# Substitutions in a minibinder against a putative acetyltransferase

The target is a putative acetyltransferase from Sphingomonas prati.

Target sequence: MDLDAAAEVWRESALNMDGHPYVPPLELMRRRVAQEFKAGWQLYVALRADRVVGLLALKPVDAVLDQIFVVPNEQGKGVGRVLLEVAKRAMPTGFRLRMTATNERAGRFYEAEGLNFVDKGLHPSSGMPVHVYEWNQG

Starting minibinder: VSDEELARVVRLPSPALAERLARKAAAEVRELRRQGLPFDFDVGVRGPRYLVIRPIGIRPEQAKLAEEVADEVLYRLFWKN

In silico complex, binder last:
Amino acid sequence: MDLDAAAEVWRESALNMDGHPYVPPLELMRRRVAQEFKAGWQLYVALRADRVVGLLALKPVDAVLDQIFVVPNEQGKGVGRVLLEVAKRAMPTGFRLRMTATNERAGRFYEAEGLNFVDKGLHPSSGMPVHVYEWNQG
Amino acid sequence: VSDEELARVVRLPSPALAERLARKAAAEVRELRRQGLPFDFDVGVRGPRYLVIRPIGIRPEQAKLAEEVADEVLYRLFWKN
Repeated sequence: MDLDAAAEVWRESALNMDGHPYVPPLELMRRRVAQEFKAGWQLYVALRADRVVGLLALKPVDAVLDQIFVVPNEQGKGVGRVLLEVAKRAMPTGFRLRMTATNERAGRFYEAEGLNFVDKGLHPSSGMPVHVYEWNQG
Repeated sequence: VSDEELARVVRLPSPALAERLARKAAAEVRELRRQGLPFDFDVGVRGPRYLVIRPIGIRPEQAKLAEEVADEVLYRLFWKN
């Protein structure tokens, strides 16, 4: 697993999210990927040829999809669906995720892939509005 | 590295959110000071949606640590669950 490539995808995708007020330096994100991997993230990447183009980070013990990102030039090409199917297989009884409330594209994507909006909230640290989606198999 | 390059400035969607986050960031800095951080930060809101975190009273050899602390505080505010 190339943790440095995963951190680069995370940061590149975060820089292209509308409305996100702060994106950490790459070196900090590298440390965080390594820390989260050691702490129990199950990490998957999507590849096009030899280039990492997508990231999926799961916390299966908590039934949480923690991060899902696709580099901007690969969005809309099925990479996100493939990654989300990995999440469904890894957590077959269900899982939840949080997303920035203003990210309407992500919301439509989750709904199209079978997740349901279940709650509104605030990010615990930043207070930014979030929406909670849930996937259940039946 | 100039003092401006050491500061972090974050634009937020409302003045109320900027004020809440400035209070949280200031509290984080106060705790780090209690734990032994050898310098301080000016933490506040400017015009009126900008959160500003700027080191004060640092020596040049502390510049990298000051940047890392500011980025760690901001990471905890915006990216930690």

All structures and effects described here came from computation, and none was measured in an experiment.

## 1. R76Q + W79S

The variant R76Q + W79S was a far poorer predicted binder than the starting design. The binder's loop residue Trp79 had packed against target Trp10, Ala14, His20, Val23 and Pro24 and hydrogen-bonded to the backbone of Tyr22, while binder Arg76 had bonded through its own backbone to target Ser125. The variant could not be placed reliably on the target. Shrinking so well connected a ring to serine was the likelier cause, although the substitutions were not tested separately. Both were discarded.

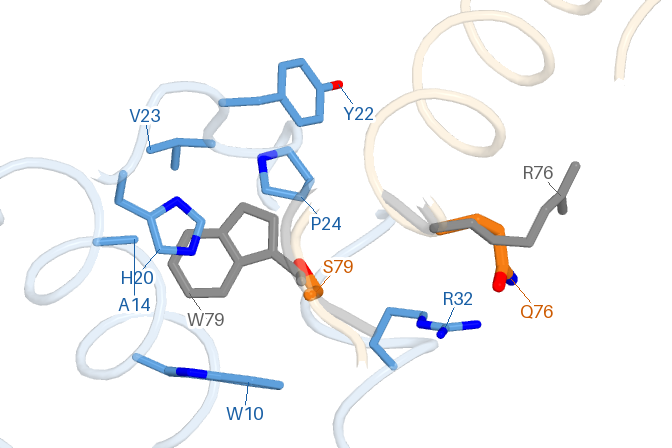
R76Q + W79S is shown near target Trp10, His20, Tyr22 and Pro24, with old side chains in gray, new ones in orange and target residues in blue. In every panel, a dashed line is a polar contact in that particular model; the text follows the consensus of the predictions, so the two can differ.

## 2. K80P

K80P ranked higher than the starting design. In the binder's C-terminal loop, Lys80 had made a backbone hydrogen bond to target Ser125. Pro80 instead bonded through its backbone to target Arg32 and packed against His123 and Ser125.

Other contacts shifted too. Binder Tyr75 and Trp79 gained packing on target Pro24 and Met29, respectively, and binder Glu72 moved its salt bridge from target Arg32 to Arg31. Binder Leu21 lost its packing on target Ser126, and binder Arg76 its bond to Ser125. Proline restricts the backbone and may have held the loop in a shape that fitted better. This variant became the running best.

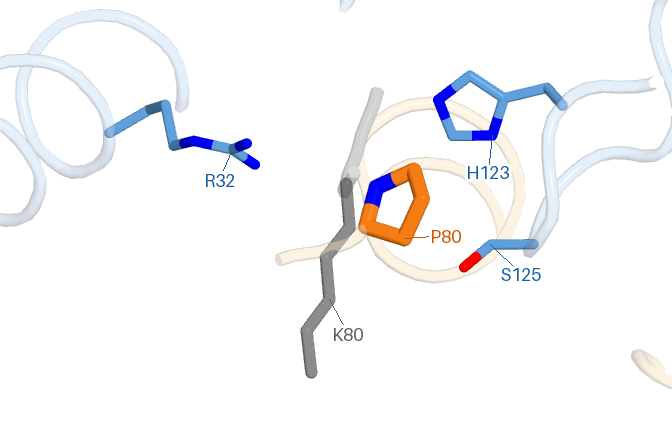
K80P is shown with target Arg32, His123 and Ser125.

## 3. L17W

Predicted binding was much weaker with L17W. Leu17, in the binder's first helix, had only grazed target Ser126, Gly127 and Met128, and the tryptophan packed against target Pro129 instead. The large ring may have fitted poorly in these surroundings, but the contacts alone did not explain so large a drop. Leucine was retained.

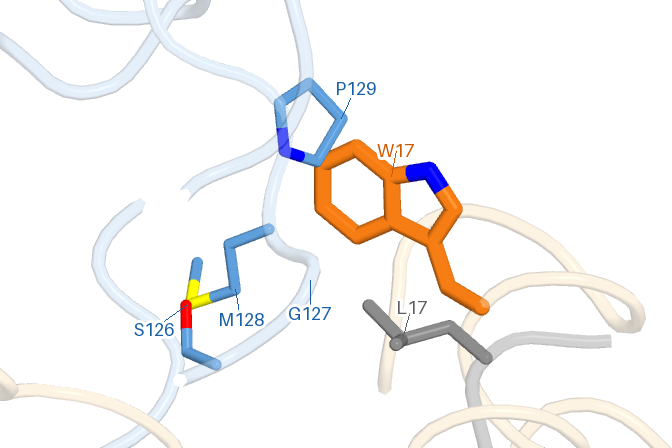
L17W is shown beside target Ser126, Gly127, Met128 and Pro129.

## 4. E72N

E72N was predicted to be strongly deleterious. Glu72, in the binder's second helix, had formed a salt bridge with target Arg31, and without it no dependable model of the complex emerged. Asparagine is shorter, uncharged and less suited to a helix, so it probably could not replace a glutamate facing this arginine-rich patch. The running best kept Glu72.

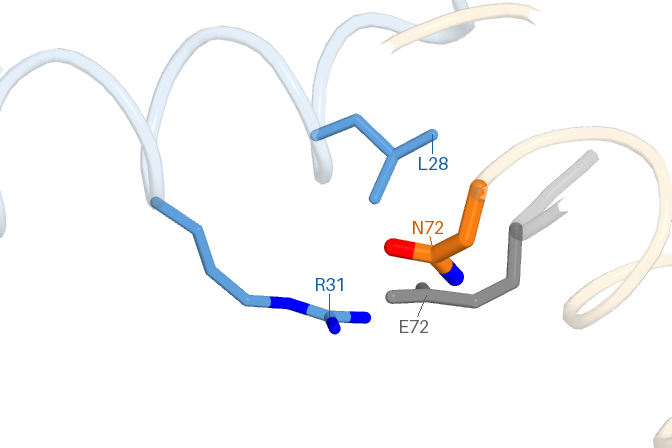
E72N is shown near target Leu28 and Arg31.

## 5. F78P

The F78P variant ranked far below the running best. Phe78, near the end of the binder's second helix, had packed against target Pro21 and Tyr22, and with proline there the binding arrangement became uncertain. Proline removes both the aromatic surface and the backbone NH used in helical hydrogen bonding, and either loss could have mattered. It was not kept.

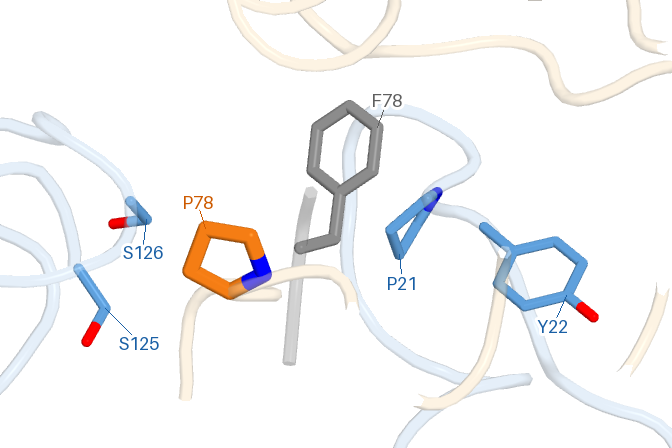
F78P is shown with target Pro21, Tyr22, Ser125 and Ser126.

## 6. P80Y

P80Y gave a poorer predicted binder. Binder Pro80 had packed on target His123 and Ser125 and made a backbone hydrogen bond to Arg32. Tyrosine had only a backbone bond to target Ser125, as the original lysine had. That return to the earlier pattern suggested that the loop benefited from proline's shape more than from a large side chain, and Pro80 stayed.

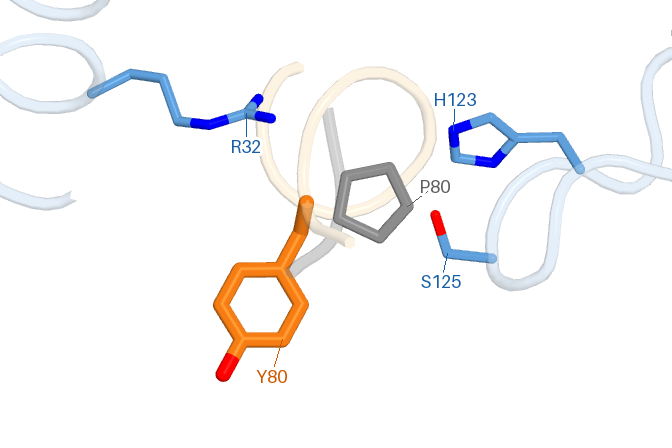
P80Y is shown among target Arg32, His123 and Ser125.

## 7. Y75K

By the score, Y75K was greatly inferior. From the binder's second helix, Tyr75 had packed against target Pro24, Leu28 and Arg32 and hydrogen-bonded to Arg32. The lysine variant had no trustworthy placement. A flexible chain is a poor stand-in for a flat ring on this surface, and its positive charge may also have been repelled by the target's arginines. The substitution was dropped.

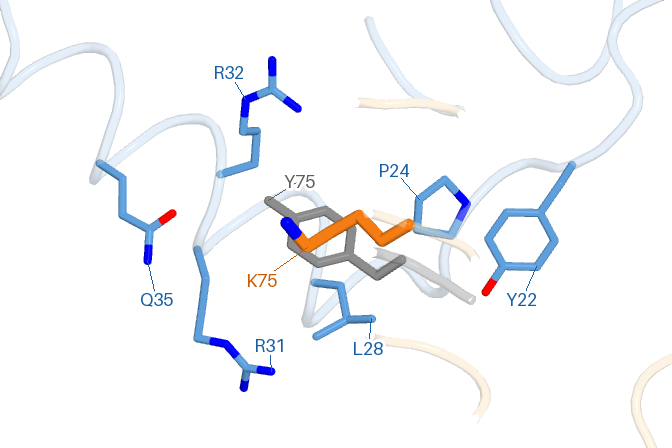
Y75K is shown facing target Pro24, Leu28, Arg31 and Arg32.

## 8. L74N

L74N was predicted to be essentially neutral. Leu74, in the binder's second helix, had packed against target Tyr22, and asparagine did the same. The two side chains have similar shapes but different polarity, so this contact apparently did not depend on a hydrophobic residue. With no clear gain, the running best kept leucine.

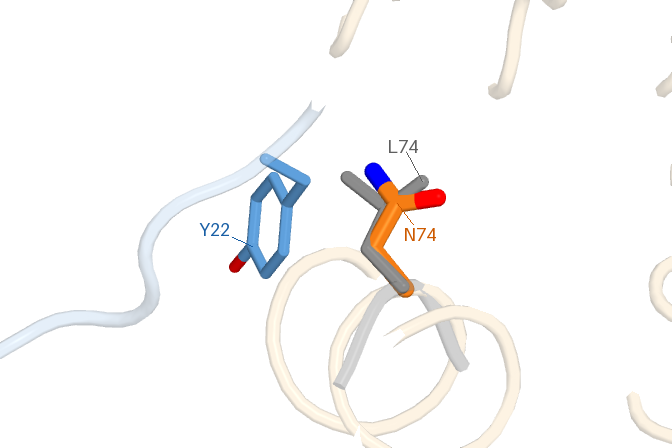
L74N is shown next to target Tyr22.

## 9. R11P

With R11P, the ranking hardly moved. Arg11, in the binder's first strand, had made only glancing contact with target Pro21, as did its replacement. Proline often disrupts a strand, but the model tolerated it here, and the arginine seemed to contribute little to the interface. The substitution was not carried forward.

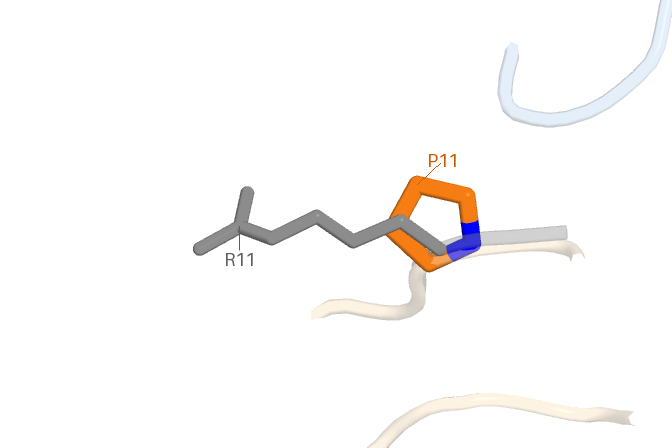
R11P is shown with no target residue near enough to be drawn.

## 10. F78M

F78M weakened predicted binding. Like the phenylalanine it replaced in the binder's second helix, methionine packed against target Pro21 and Tyr22, so the identity of the partners did not explain the decline. A rigid aromatic face plausibly fits those two rings better than a flexible chain. Methionine's hydrophobic, helix-friendly character could explain why it cost less than proline had. Phe78 remained.

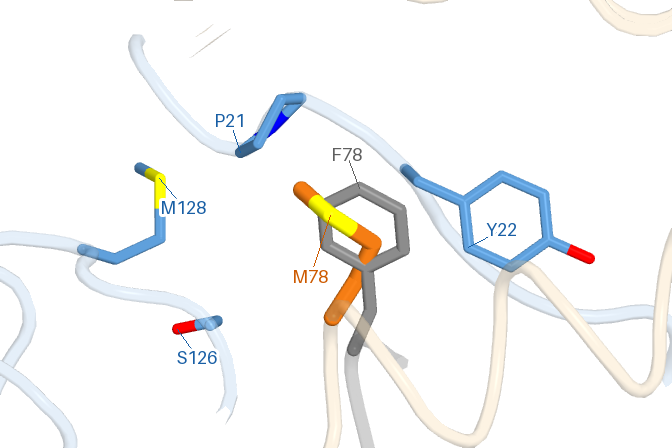
F78M is shown with target Pro21, Tyr22, Ser126 and Met128.

## 11. V10I + L21K

The V10I + L21K variant was a better predicted binder than the running best. In the binder's first strand, Ile10 preserved valine's packing on target Pro21 and Tyr22 while adding one carbon. In its first helix, Leu21 had scarcely reached target Ser126, whereas Lys21 hydrogen-bonded to the backbone of target Ser125.

Isoleucine may have filled its space more fully, and lysine's long, amine-tipped chain suits an exposed backbone carbonyl. Neither was tested alone, so the gain belonged to the pair. Both joined K80P in the new running best.

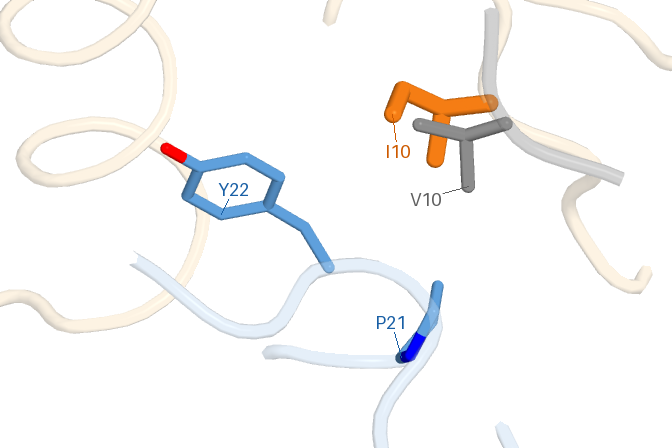
V10I is shown against target Pro21 and Tyr22.

## 12. Y75D

Y75D ranked much lower. In the current model, binder Tyr75 still packed on target Pro24, Leu28 and Arg32, but its hydrogen bond went to Gln35. Aspartate left the complex without a credible arrangement. A negative charge might seem suited to the nearby arginines, yet both charges had now fared badly here, pointing to loss of the ring's packing as the shared problem. Tyrosine was retained.

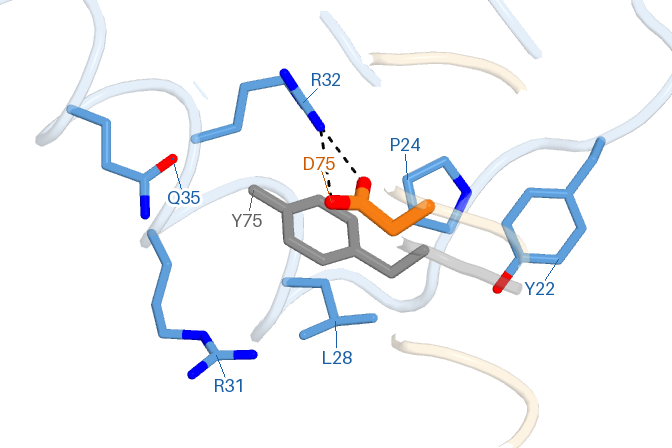
Y75D is shown near target Pro24, Leu28, Arg32 and Gln35.

## 13. L17W

L17W, now made in the design carrying V10I + L21K, was predicted to be beneficial. Binder Leu17 had only brushed target Ser126 and Gly127, while Trp17 packed against Ser125, Ser126 and Gly127. A broad ring can lie along a loop of such small residues.

In variant 3, the same tryptophan had packed on target Pro129 and ranked far lower. Binder position 21 lies one helical turn away, so Lys21 may have made room for the ring or steadied the target loop, although a role for Ile10 could not be excluded. This variant became the running best.

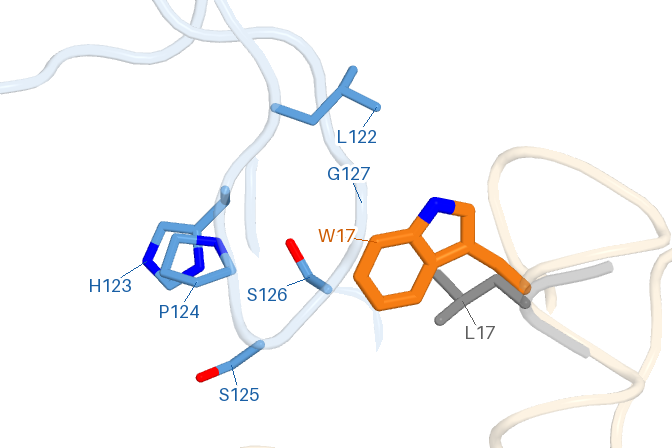
L17W is shown alongside target Pro124, Ser125, Ser126 and Gly127.

## 14. L77I

Predicted binding was about the same with L77I. Leu77, in the binder's second helix, had lain at the fringe of the interface in marginal contact with target Ser125, and so did isoleucine. Moving the branch point of a side chain so little engaged probably changed nothing the target could use. Leucine stayed.

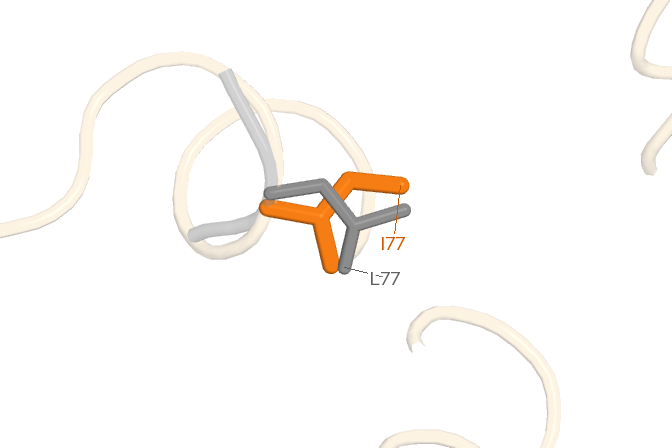
L77I is shown without target residues, none being close enough to draw.

## 15. Y75W

Y75W proved far inferior by the score. Tryptophan kept binder Tyr75's packing on target Pro24, Leu28 and Arg32, but merely packed against Gln35 where tyrosine had hydrogen-bonded to it. Elsewhere, binder Leu12 lost its packing on target Pro21, hinting that the larger ring had nudged the binder out of position. Aromatic character alone was apparently not enough, and tyrosine's size and hydroxyl may both have mattered. The running best was unchanged.

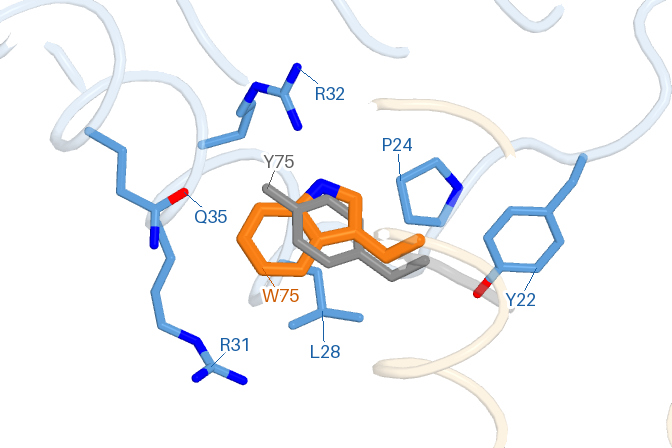
Y75W is shown with target Pro24, Leu28, Arg32 and Gln35.

## 16. P80D

The P80D variant was a much poorer predicted binder. Binder Pro80 had packed on target Ser125 and bonded through its backbone to Arg32, which aspartate hardly contacted despite its opposite charge. The neighboring binder Trp79 also lost its packing on target Arg32, and a new hydrogen bond from binder Asn81 to target Ser125 did not compensate. As with lysine and tyrosine, the loop seemed to sit less well without proline, which was kept.

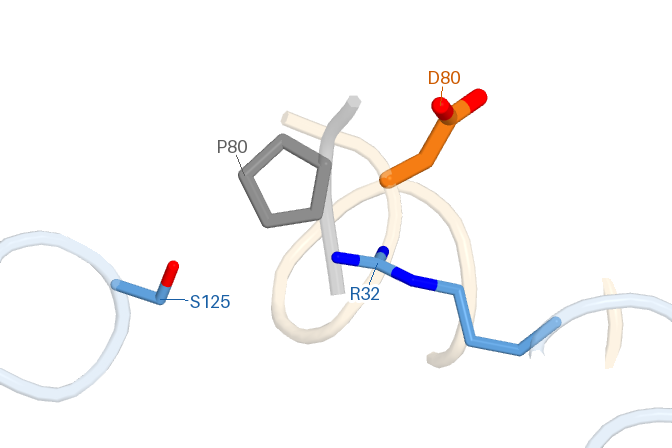
P80D is shown with target Arg32 and Ser125.

## 17. P13E

P13E lowered the ranking. Pro13, in the loop before the binder's first helix, had packed against target Ser126, Gly127 and Met128. Glutamate kept the last two contacts but lost Ser126, while binder Trp17 gained packing on target Pro124. A compact, rigid ring probably suited this uncharged stretch better than a flexible acid. The substitution was discarded.

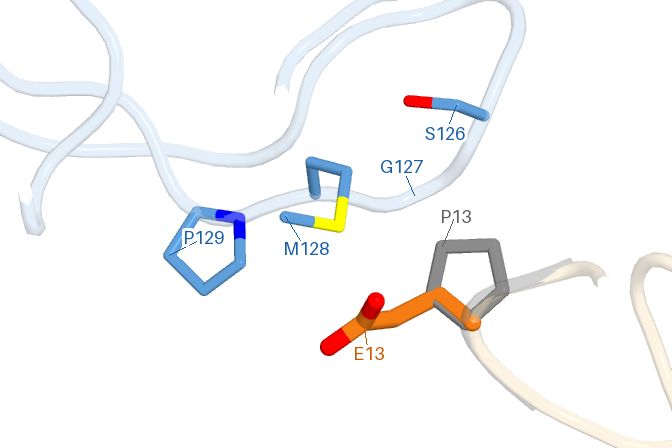
P13E is shown beside target Ser126, Gly127 and Met128.

## 18. P13K + L74V

Together, P13K + L74V were predicted to be highly deleterious. Binder Pro13 had rested on target Ser126, Gly127 and Met128, and binder Leu74 on target Tyr22, but the variant could not be positioned with confidence. The earlier loss with glutamate made removal of Pro13 a suspect. However, although position 74 had tolerated asparagine, valine branches close to the backbone and is unfavorable in helices, so it may have contributed. Neither substitution was kept.

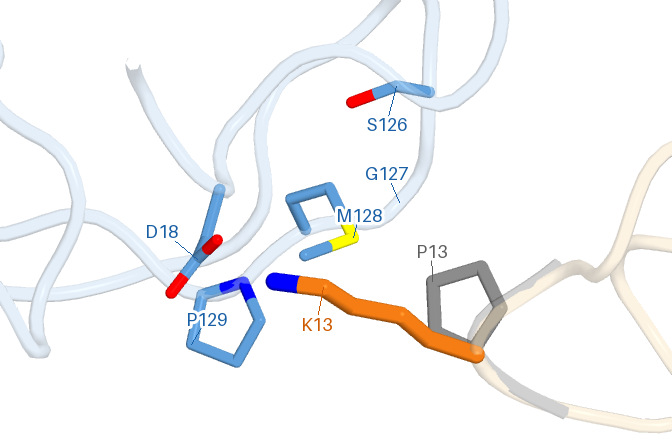
P13K is shown with the variant laid onto the earlier design's pose, near target Ser126, Gly127 and Met128.

## 19. L12R

With L12R, predicted binding fell sharply. The binder's loop residue Leu12 had packed against target Pro21. Arginine gave up that contact, instead packing on target Ser126 and hydrogen-bonding to its backbone. The new polar bond apparently could not repay the loss of nonpolar packing, and leucine may also have supported the binder's own fold. Leu12 was retained.

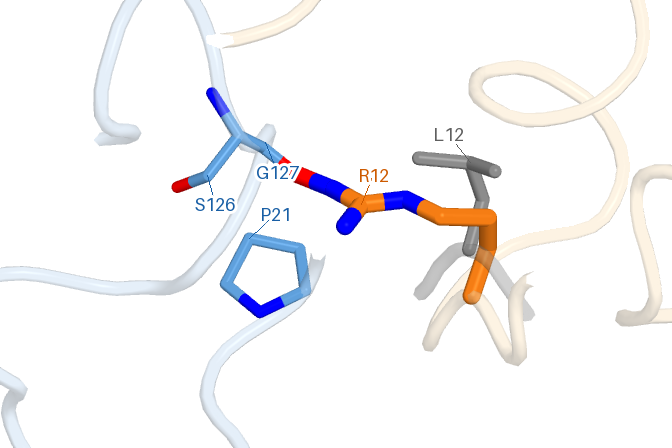
L12R is shown with target Pro21, Ser126 and Gly127.

## The best design and what the target favors

The best design was variant 13, which carried V10I + L17W + L21K + K80P. It ranked far above the starting design, and its interface was predicted with confidence.

Final sequence: VSDEELARVIRLPSPAWAERKARKAAAEVRELRRQGLPFDFDVGVRGPRYLVIRPIGIRPEQAKLAEEVADEVLYRLFWPN

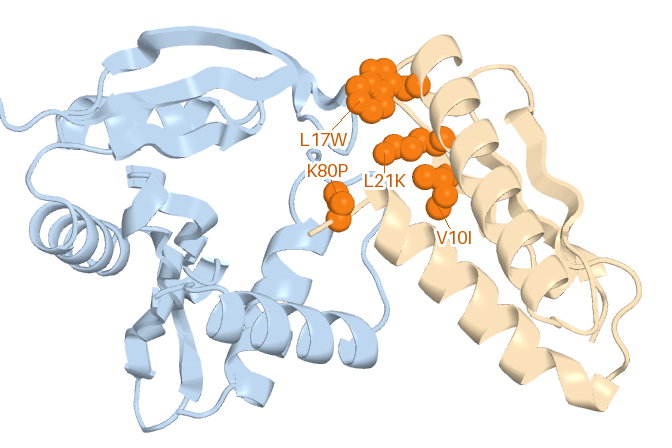
The whole final complex is shown with the target in pale blue, the binder in pale orange and the side chains that differ from the start as orange spheres.

The predictions favored nonpolar packing around the target's Pro21 and Tyr22, supplied by binder Ile10, Leu12 and an aromatic Phe78, with binder Asp71 hydrogen-bonding to Tyr22. Binder Trp79 reached target Trp10, His20, Pro24, Met29 and Arg32 and appeared to be an anchor, though it was replaced only in a double variant. Against the target helix bearing Arg31, Arg32 and Gln35, they favored an acidic residue at binder position 72 and specifically tyrosine at 75.

Along the target's Ser125 to Met128, the models preferred binder Pro13, with Pro80 bridging target Ser125 and Arg32. Binder Lys21, introduced together with Ile10, supplied a hydrogen bond to the backbone of this stretch, and Trp17 helped only once that pair was present.

Binder positions 11, 74 and 77 each tolerated a substitution without gain. The predictions argued against removing the prolines at 13 and 80, giving up the salt bridge at 72 or the ring at 78, enlarging Tyr75, and placing charged side chains at the packing positions 12, 13, 75 and 80.